# Mutational analysis of a minibinder against the Alloprevotella ferric uptake regulation protein

The target was the ferric uptake regulation protein from Alloprevotella.

Target sequence: MKRRTAINCLKKSGVKPSLQRIAILDYLLSHATHPAVDEIYETLVKDIPTLSRTTVYNTLHLFAENGLATQMALDEQRVRFDGNVSPHAHFHCRCCQKIFDLPLPSGMPMEGEALSEDLKVEQVEVNYRGICAECQKKQELN

Starting binder sequence: GKKEREKVLKKLRKRAKRLKKEFKKVGMEEKIKAYFKPVKEILKLAEDPELFDDYVEDGFNELGKLSNLVKKRKKELQ

Backbone model:
């Protein structure tokens, strides 16, 4: 269980722990599924019946502001969140809507590097869009 | 100190016990386990002195939410 890890992460970031904040962060740390608000809510409301979608939404944005999660724009239909804040790339399958974690390509400018004399890189996002192998299989069988 | 923390925790436990009785009175007995499980977990965490301040506030907020549910249910039964 990563609940103690979630408590420690919240304290280090200066975000006051609460049962709901711990549960939401623990969900993100335990699931590499890049969930949307509704997915987190529907899972956690079973254990915390007083939880609201608004609380989940506000908590995820608080996490993004404090470096505990990354808000992702890759899925145009839903805002998704990633509990892995280390540098990495994503692949979004337009058929099944899964997001896959990938290593960053080699040889690209990284955060903190100068892209040119006048451009300093503060953040790098690498996003791929396509059709995953499983979905390609399904299309071939049709 | 320790005495003061124990006094606050006793207050929280007493309020939780009263609210469980209120759940029963308004026909929400089947919901007690699910709704008070988070309260039980908060109280356990608040026993740790390093976590006490954070979880005492969390505990009172959660009990406030449960109190509001009882209030809403009472209006529905009128």
């Amino acid at each position: 269980m990563k609940r103690r890890t979630a408590i420690n992460c919240l304290k280090k970031s200066g975000v006051k722990p609460s049962l709901q904040r711990i549960a939401i962060l623990d969900y993100l740390l335990s699931h590499a599924t890049h969930p949307a608000v509704d997915e987190i809510y529907e899972t956690l409301v079973k254990d915390i019946p007083t939880l609201s979608r608004t609380t989940v939404y506000n908590t995820l944005h608080l996490f993004a502001e404090n470096g505990l999660a990354t808000q992702m724009a890759l899925d145009e239909q839903r805002v998704r969140f990633d509990g892995n804040v280390s540098p990495h790339a994503h692949f979004h399958c337009r058929c099944c809507q899964k997001i896959f974690d990938l290593p960053l390509p080699s040889g690209m400018p990284m955060e903190g590097e100068a892209l040119s004399e006048d451009l300093k890189v503060e953040q790098v996002e690498v996003n791929y869009r396509g059709i995953c192998a499983e979905c390609q299989k399904k299309q071939e069988l049709n | 100190g320790k005495k003061e923390r124990e006094k606050v925790l006793k207050k929280l436990r007493k309020r939780a016990k009263r609210l469980k009785k209120e759940f029963k009175k308004v026909g929400m007995e089947e919901k007690i386990k699910a709704y008070f499980k988070p309260v039980k977990e908060i109280l356990k965490l608040a026993e740790d002195p390093e976590l006490f301040d954070d979880y005492v506030e969390d505990g009172f907020n959660e009990l406030g939410k449960l109190s509001n549910l009882v209030k809403k249910r009472k209006k529905e039964l009128q």

All structures and effects described here were computed, not measured, and real binding may differ.

## The binder's second and third helices

In round 1, according to the structural model, Y35N with D58M greatly decreased binding relative to the parent, the best design so far. Binder Tyr35, in helix 2, had rested against target Pro49 and Thr50. Binder Asp58, in helix 3, had lain against target Ser18 and hydrogen-bonded to the backbone of Leu19. Asparagine lacks the ring's broad surface and methionine is a poor hydrogen-bond acceptor, so either mutation could explain why the variant could not be placed reliably.

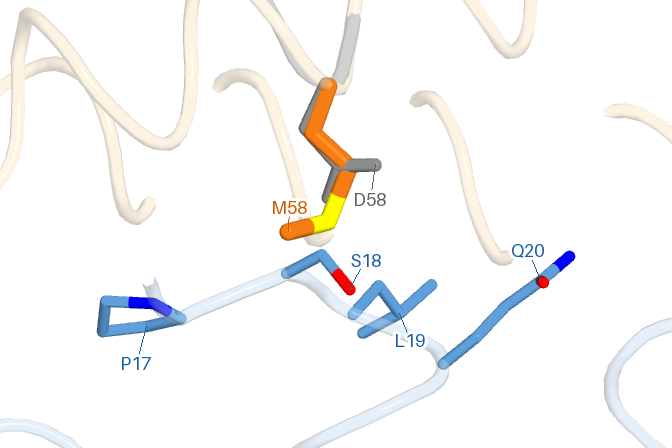
D58M beside target Pro17, Ser18, Leu19 and Gln20, with the variant laid onto the earlier pose, the old side chain gray, the new one orange and target residues blue. Throughout, dashed lines are the polar contacts of just the one model drawn; the description keeps to bonds found in a majority of the models.

Once L43F and F60R were made in round 2, the binder was predicted to grip about as tightly as the parent. Neither position, in helices 2 and 3 respectively, touched the target consistently before or after. Binder Asp54 lost contact with target Pro17 at no evident cost, and the starting design remained the parent.

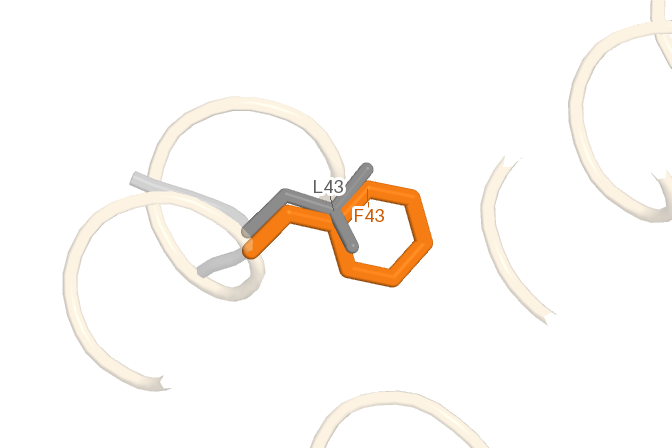
L43F, with no target residue near enough to be drawn.

Round 3, K44E, brought no predicted change from the parent and was not kept. The charge reversal fell at a helix 2 position that made no lasting target contact with either residue. Elsewhere, binder Glu50 gained a salt bridge to target Arg4 and binder Leu51 met target Ile7, without apparent benefit.

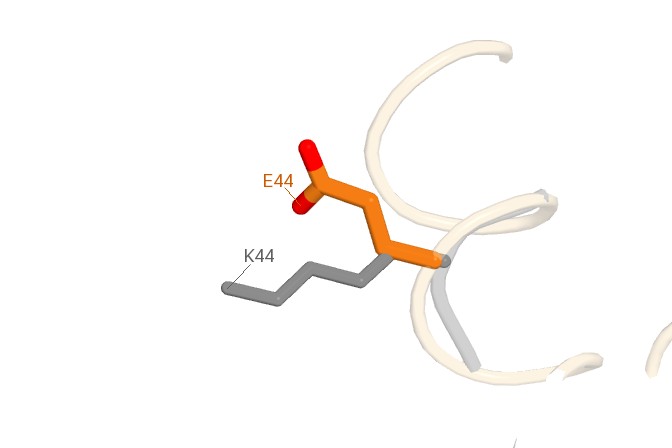
K44E, shown without target residues because none lies close enough.

In round 4, the predicted effect of I42K with D54R was a large reduction in binding. Binder Ile42, in helix 2, had packed against target Leu19, and binder Asp54, in helix 3, against target Lys16 and Pro17. The variant had no dependable pose. Placing a charge against a leucine and an arginine beside a lysine could both be unfavorable, but their effects were not separated.

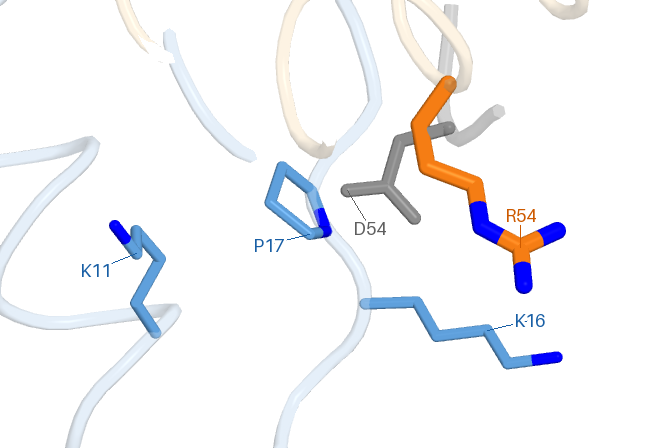
D54R near target Lys11, Lys16 and Pro17.

According to the model, Y35I in round 5 sharply decreased binding. With binder Tyr35 no longer covering target Pro49 and Thr50, no trustworthy complex emerged. Since isoleucine is nonpolar, hydrophobicity alone seemed insufficient here. The flat ring probably suited the proline, an inference also consistent with round 1.

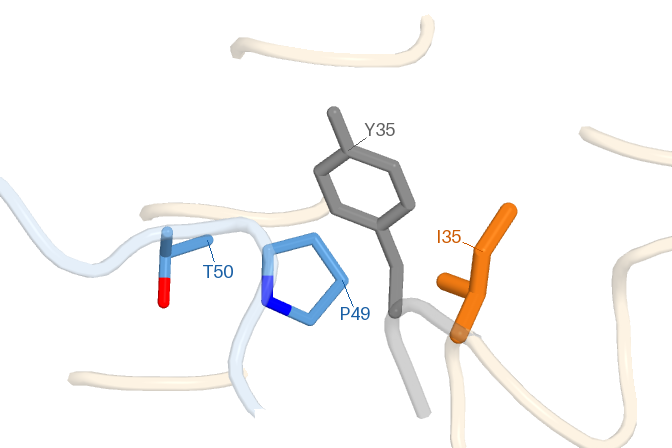
Y35I opposite target Pro49 and Thr50.

## The margins of the interface

With L66F made in round 6, the binder was expected to hold the target more loosely than the parent did. Binder Leu66, in helix 3, had only grazed target Thr50, whereas phenylalanine packed against it, and binder Asp58 gained packing against target Leu19. The added contacts did not explain the loss, although a bulky ring may have fitted poorly beside the small, polar threonine.

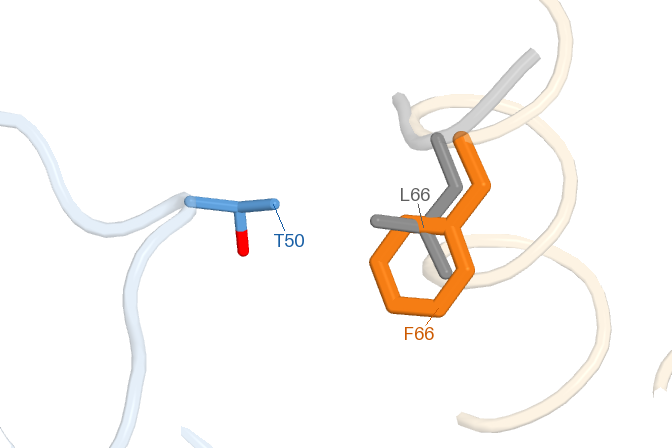
L66F next to target Thr50.

Round 7, V56A, was a predicted improvement, and this variant became the parent. Neither valine nor alanine at this helix 3 position made a persistent target contact, so the benefit was presumably indirect. Alanine favors helices more than β-branched valine does, and it may have steadied the helix bearing binder Asp54, Tyr55 and Asp58.

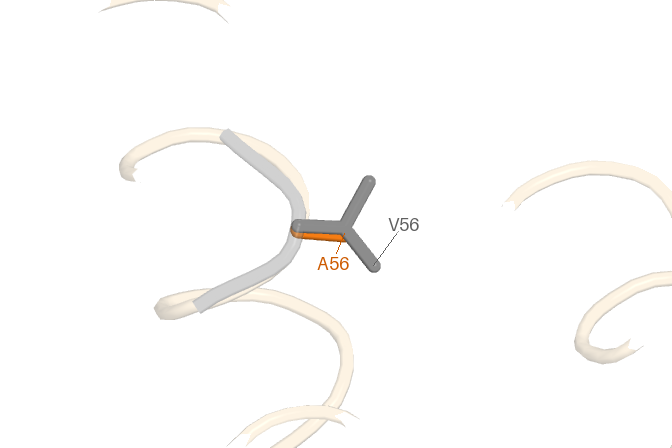
V56A, with no target residue within drawing distance.

The computed effect of P38F with E50P in round 8, judged against the new parent, was a large reduction. In helix 2, binder Pro38 had contacted target Ile48, and phenylalanine reached Arg3 and Leu19 as well. In helix 3, proline removed the salt bridge that binder Glu50 made to target Lys11 in this parent. Binder Glu41 also left target Leu19, and binder Glu62 lost its hydrogen bond and packing with target Thr50. The ring may have displaced the binder, or the proline may have distorted its helix.

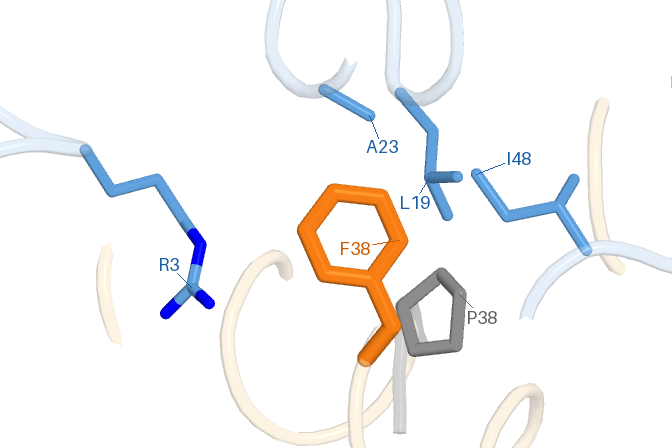
P38F among target Arg3, Leu19, Ala23 and Ile48, with the old binder laid onto the new pose.

In round 9, the model indicated that F60R alone greatly decreased binding. The position still had no stable target contact, but binder Pro38 lost its packing against target Ile48. Phe60 may have supported the binder's own fold. If so, that role depended on context, because F60R had been tolerated in round 2, when the binder carried Phe43 and Val56.

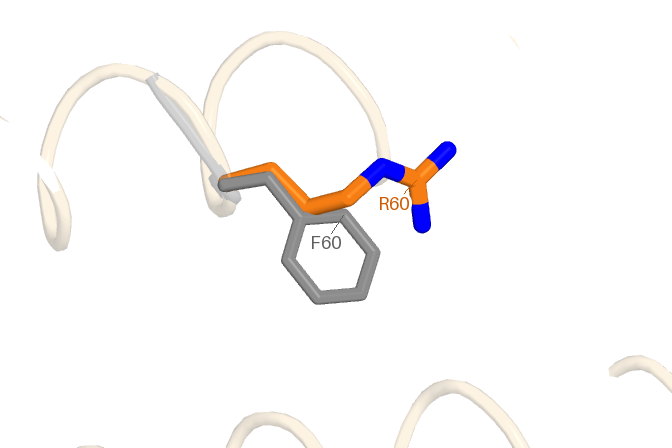
F60R, with no target residue close enough to appear.

## Helix 2 opposite target Leu19 and Ile48

Once I42M was made in round 10, the predicted grip was far looser than the parent's. Methionine still met target Leu19, as isoleucine had, but binder Tyr55 lost contact with target Pro17. Compact, branched isoleucine perhaps positioned the helices better than a long, flexible side chain could, which would also fit the lysine variant of round 4.

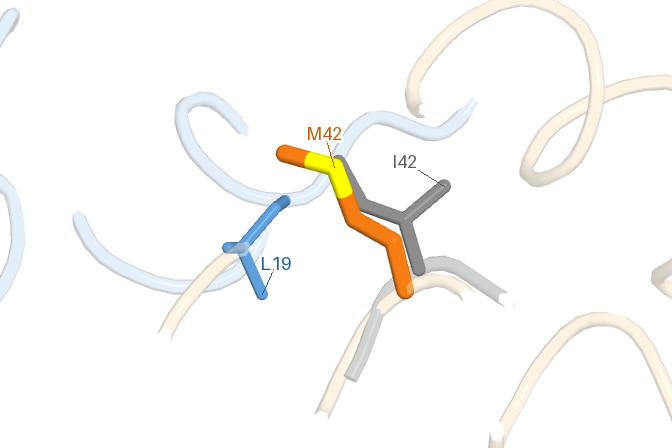
I42M against target Leu19.

Round 11, K44E, again gave no predicted change, this time from the parent carrying Ala56, and was set aside. Neither lysine nor glutamate engaged the target steadily, suggesting that charge mattered little here in either background.

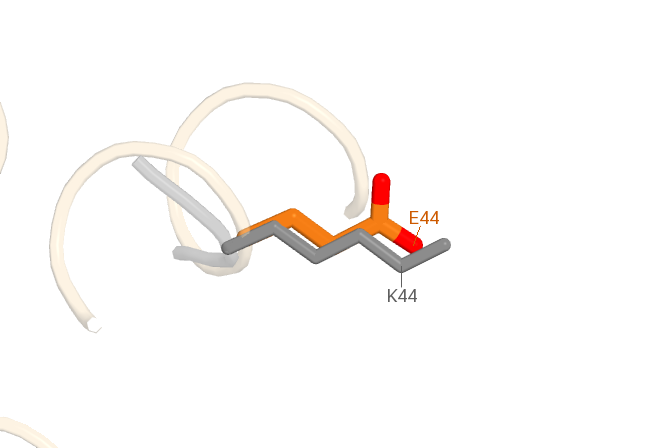
K44E, with no target residue in range to be drawn.

In round 12, the expected effect of P38A with L66I was a steep reduction in binding. The parent's Pro38 had touched target Ile48 and its Leu66 had brushed target Thr50, but the variant found no reliable pose. Alanine removed the proline ring and isoleucine introduced β-branching into a helix, and either might have been responsible.

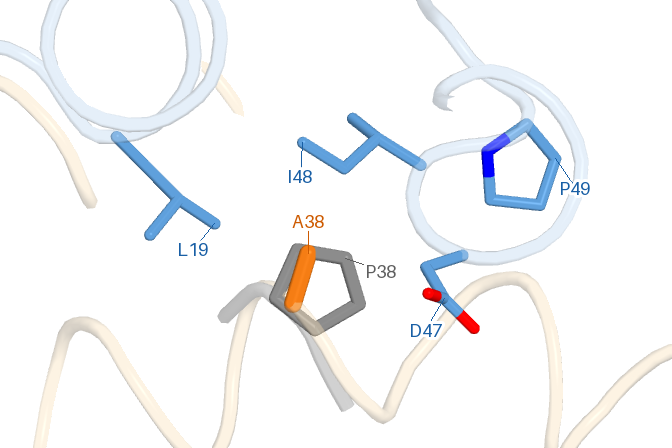
P38A near target Leu19, Asp47, Ile48 and Pro49.

According to the structural model, P38Y with D54Y in round 13 greatly weakened binding. Binder Pro38 and Asp54 had sat against target Ile48 and Pro17, respectively, and the variant's position on the target was uncertain. Large rings may have crowded sites previously filled by short side chains, though neither tyrosine was tested alone.

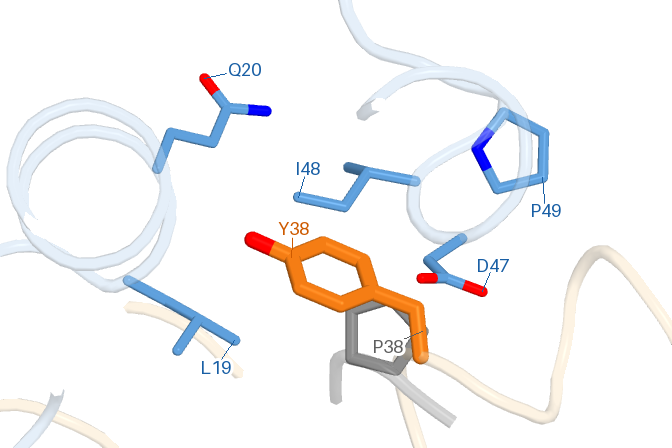
P38Y beside target Leu19, Gln20, Asp47, Ile48 and Pro49.

## Helix 3 opposite target Lys16, Pro17 and Ser18

After D54E in round 14, the binder was predicted to grip much more loosely than the parent. Aspartate had packed against target Pro17, whereas glutamate lay against target Lys16, and binder Glu41 lost contact with target Leu19. The charge was unchanged, so the extra methylene was the likely cause, in keeping with the losses in earlier variants bearing larger residues here.

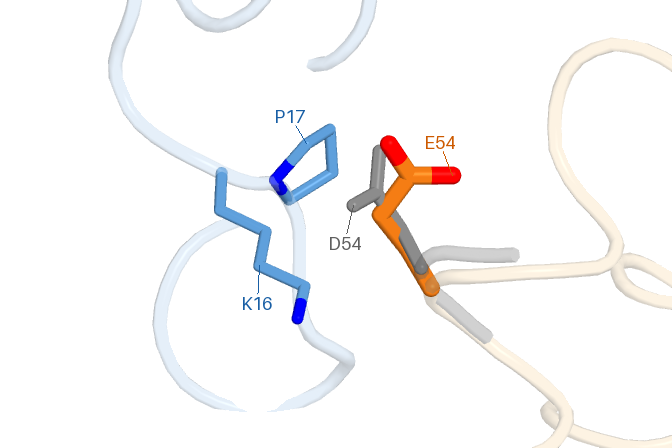
D54E alongside target Lys16 and Pro17.

Round 15, L43F with Y55L, was a modelled improvement, and both mutations passed into the new parent. Binder Tyr55 had contacted target Pro17, Ser18 and Ile22. Leucine kept Pro17 and Ser18 but gave up Ile22, while binder Leu51 gained packing against target Ile7. Position 43 remained without steady target contact. The smaller leucine may have let helix 3 settle more favorably, or Phe43 may have improved the binder's internal packing, so neither could be credited alone.

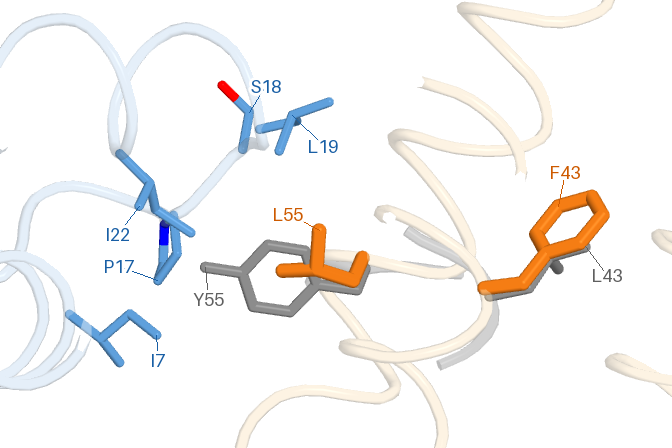
Y55L and L43F, with target Ile7, Pro17, Ser18, Leu19 and Ile22.

In round 16, the predicted effect of P38H with D54Y was a large reduction from this parent. Histidine exchanged proline's contact with target Ile48 for packing and a hydrogen bond with target Arg3, while tyrosine retained aspartate's contacts with target Lys16 and Pro17. Binder Ala34 reached target Asp47, and binder Tyr35 gained target Leu19 and Asp47 but lost Thr50. Binder Glu41 and Leu55 lost target Leu19 and Ser18, respectively. The larger residues had apparently shifted the binder into a less favorable arrangement.

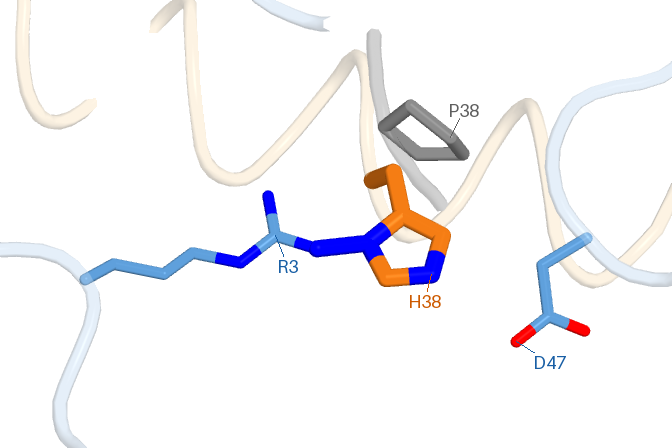
P38H near target Arg3 and Asp47, with the old binder laid onto the new pose.

## The interface as a whole

The best design came from round 15 and carried L43F, Y55L and V56A. It was predicted to bind far better than the starting design, and its interface was modelled with confidence.

Final binder sequence: GKKEREKVLKKLRKRAKRLKKEFKKVGMEEKIKAYFKPVKEIFKLAEDPELFDDLAEDGFNELGKLSNLVKKRKKELQ

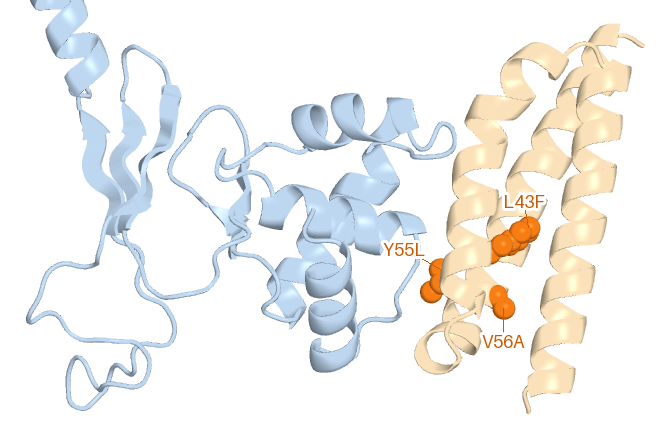
The whole final complex, with the target pale blue, the binder pale orange and side chains that differ from the start as orange spheres.

On binder helix 2, the predictions favored aromatic Tyr35 against target Pro49 and Thr50, and branched, nonpolar Ile42 against target Leu19. They also favored keeping compact Pro38 beside target Ile48, although it was never mutated alone. On helix 3, they favored short Asp54 at target Lys16 and Pro17, and Leu55 over target Pro17 and Ser18, at least with Phe43 present. Binder Asp58 supplied a hydrogen-bond acceptor for the backbone of target Leu19.

Other contacts were not tested individually. Binder Glu41 and Glu50 formed salt bridges with target Arg3 and Lys11, respectively, and binder Leu51 packed against target Ile7 and Pro17. Target Thr50 was met by a hydrogen bond from binder Glu62 and packing from binder Lys65.

Away from the target, the predictions favored Ala56, supported retaining Phe60 alongside it, and were indifferent to lysine or glutamate at binder position 44. They argued against losing the ring at 35, lengthening the side chains at 42 and 54, or adding bulk at 38 and 66, even where the larger residue made new contacts.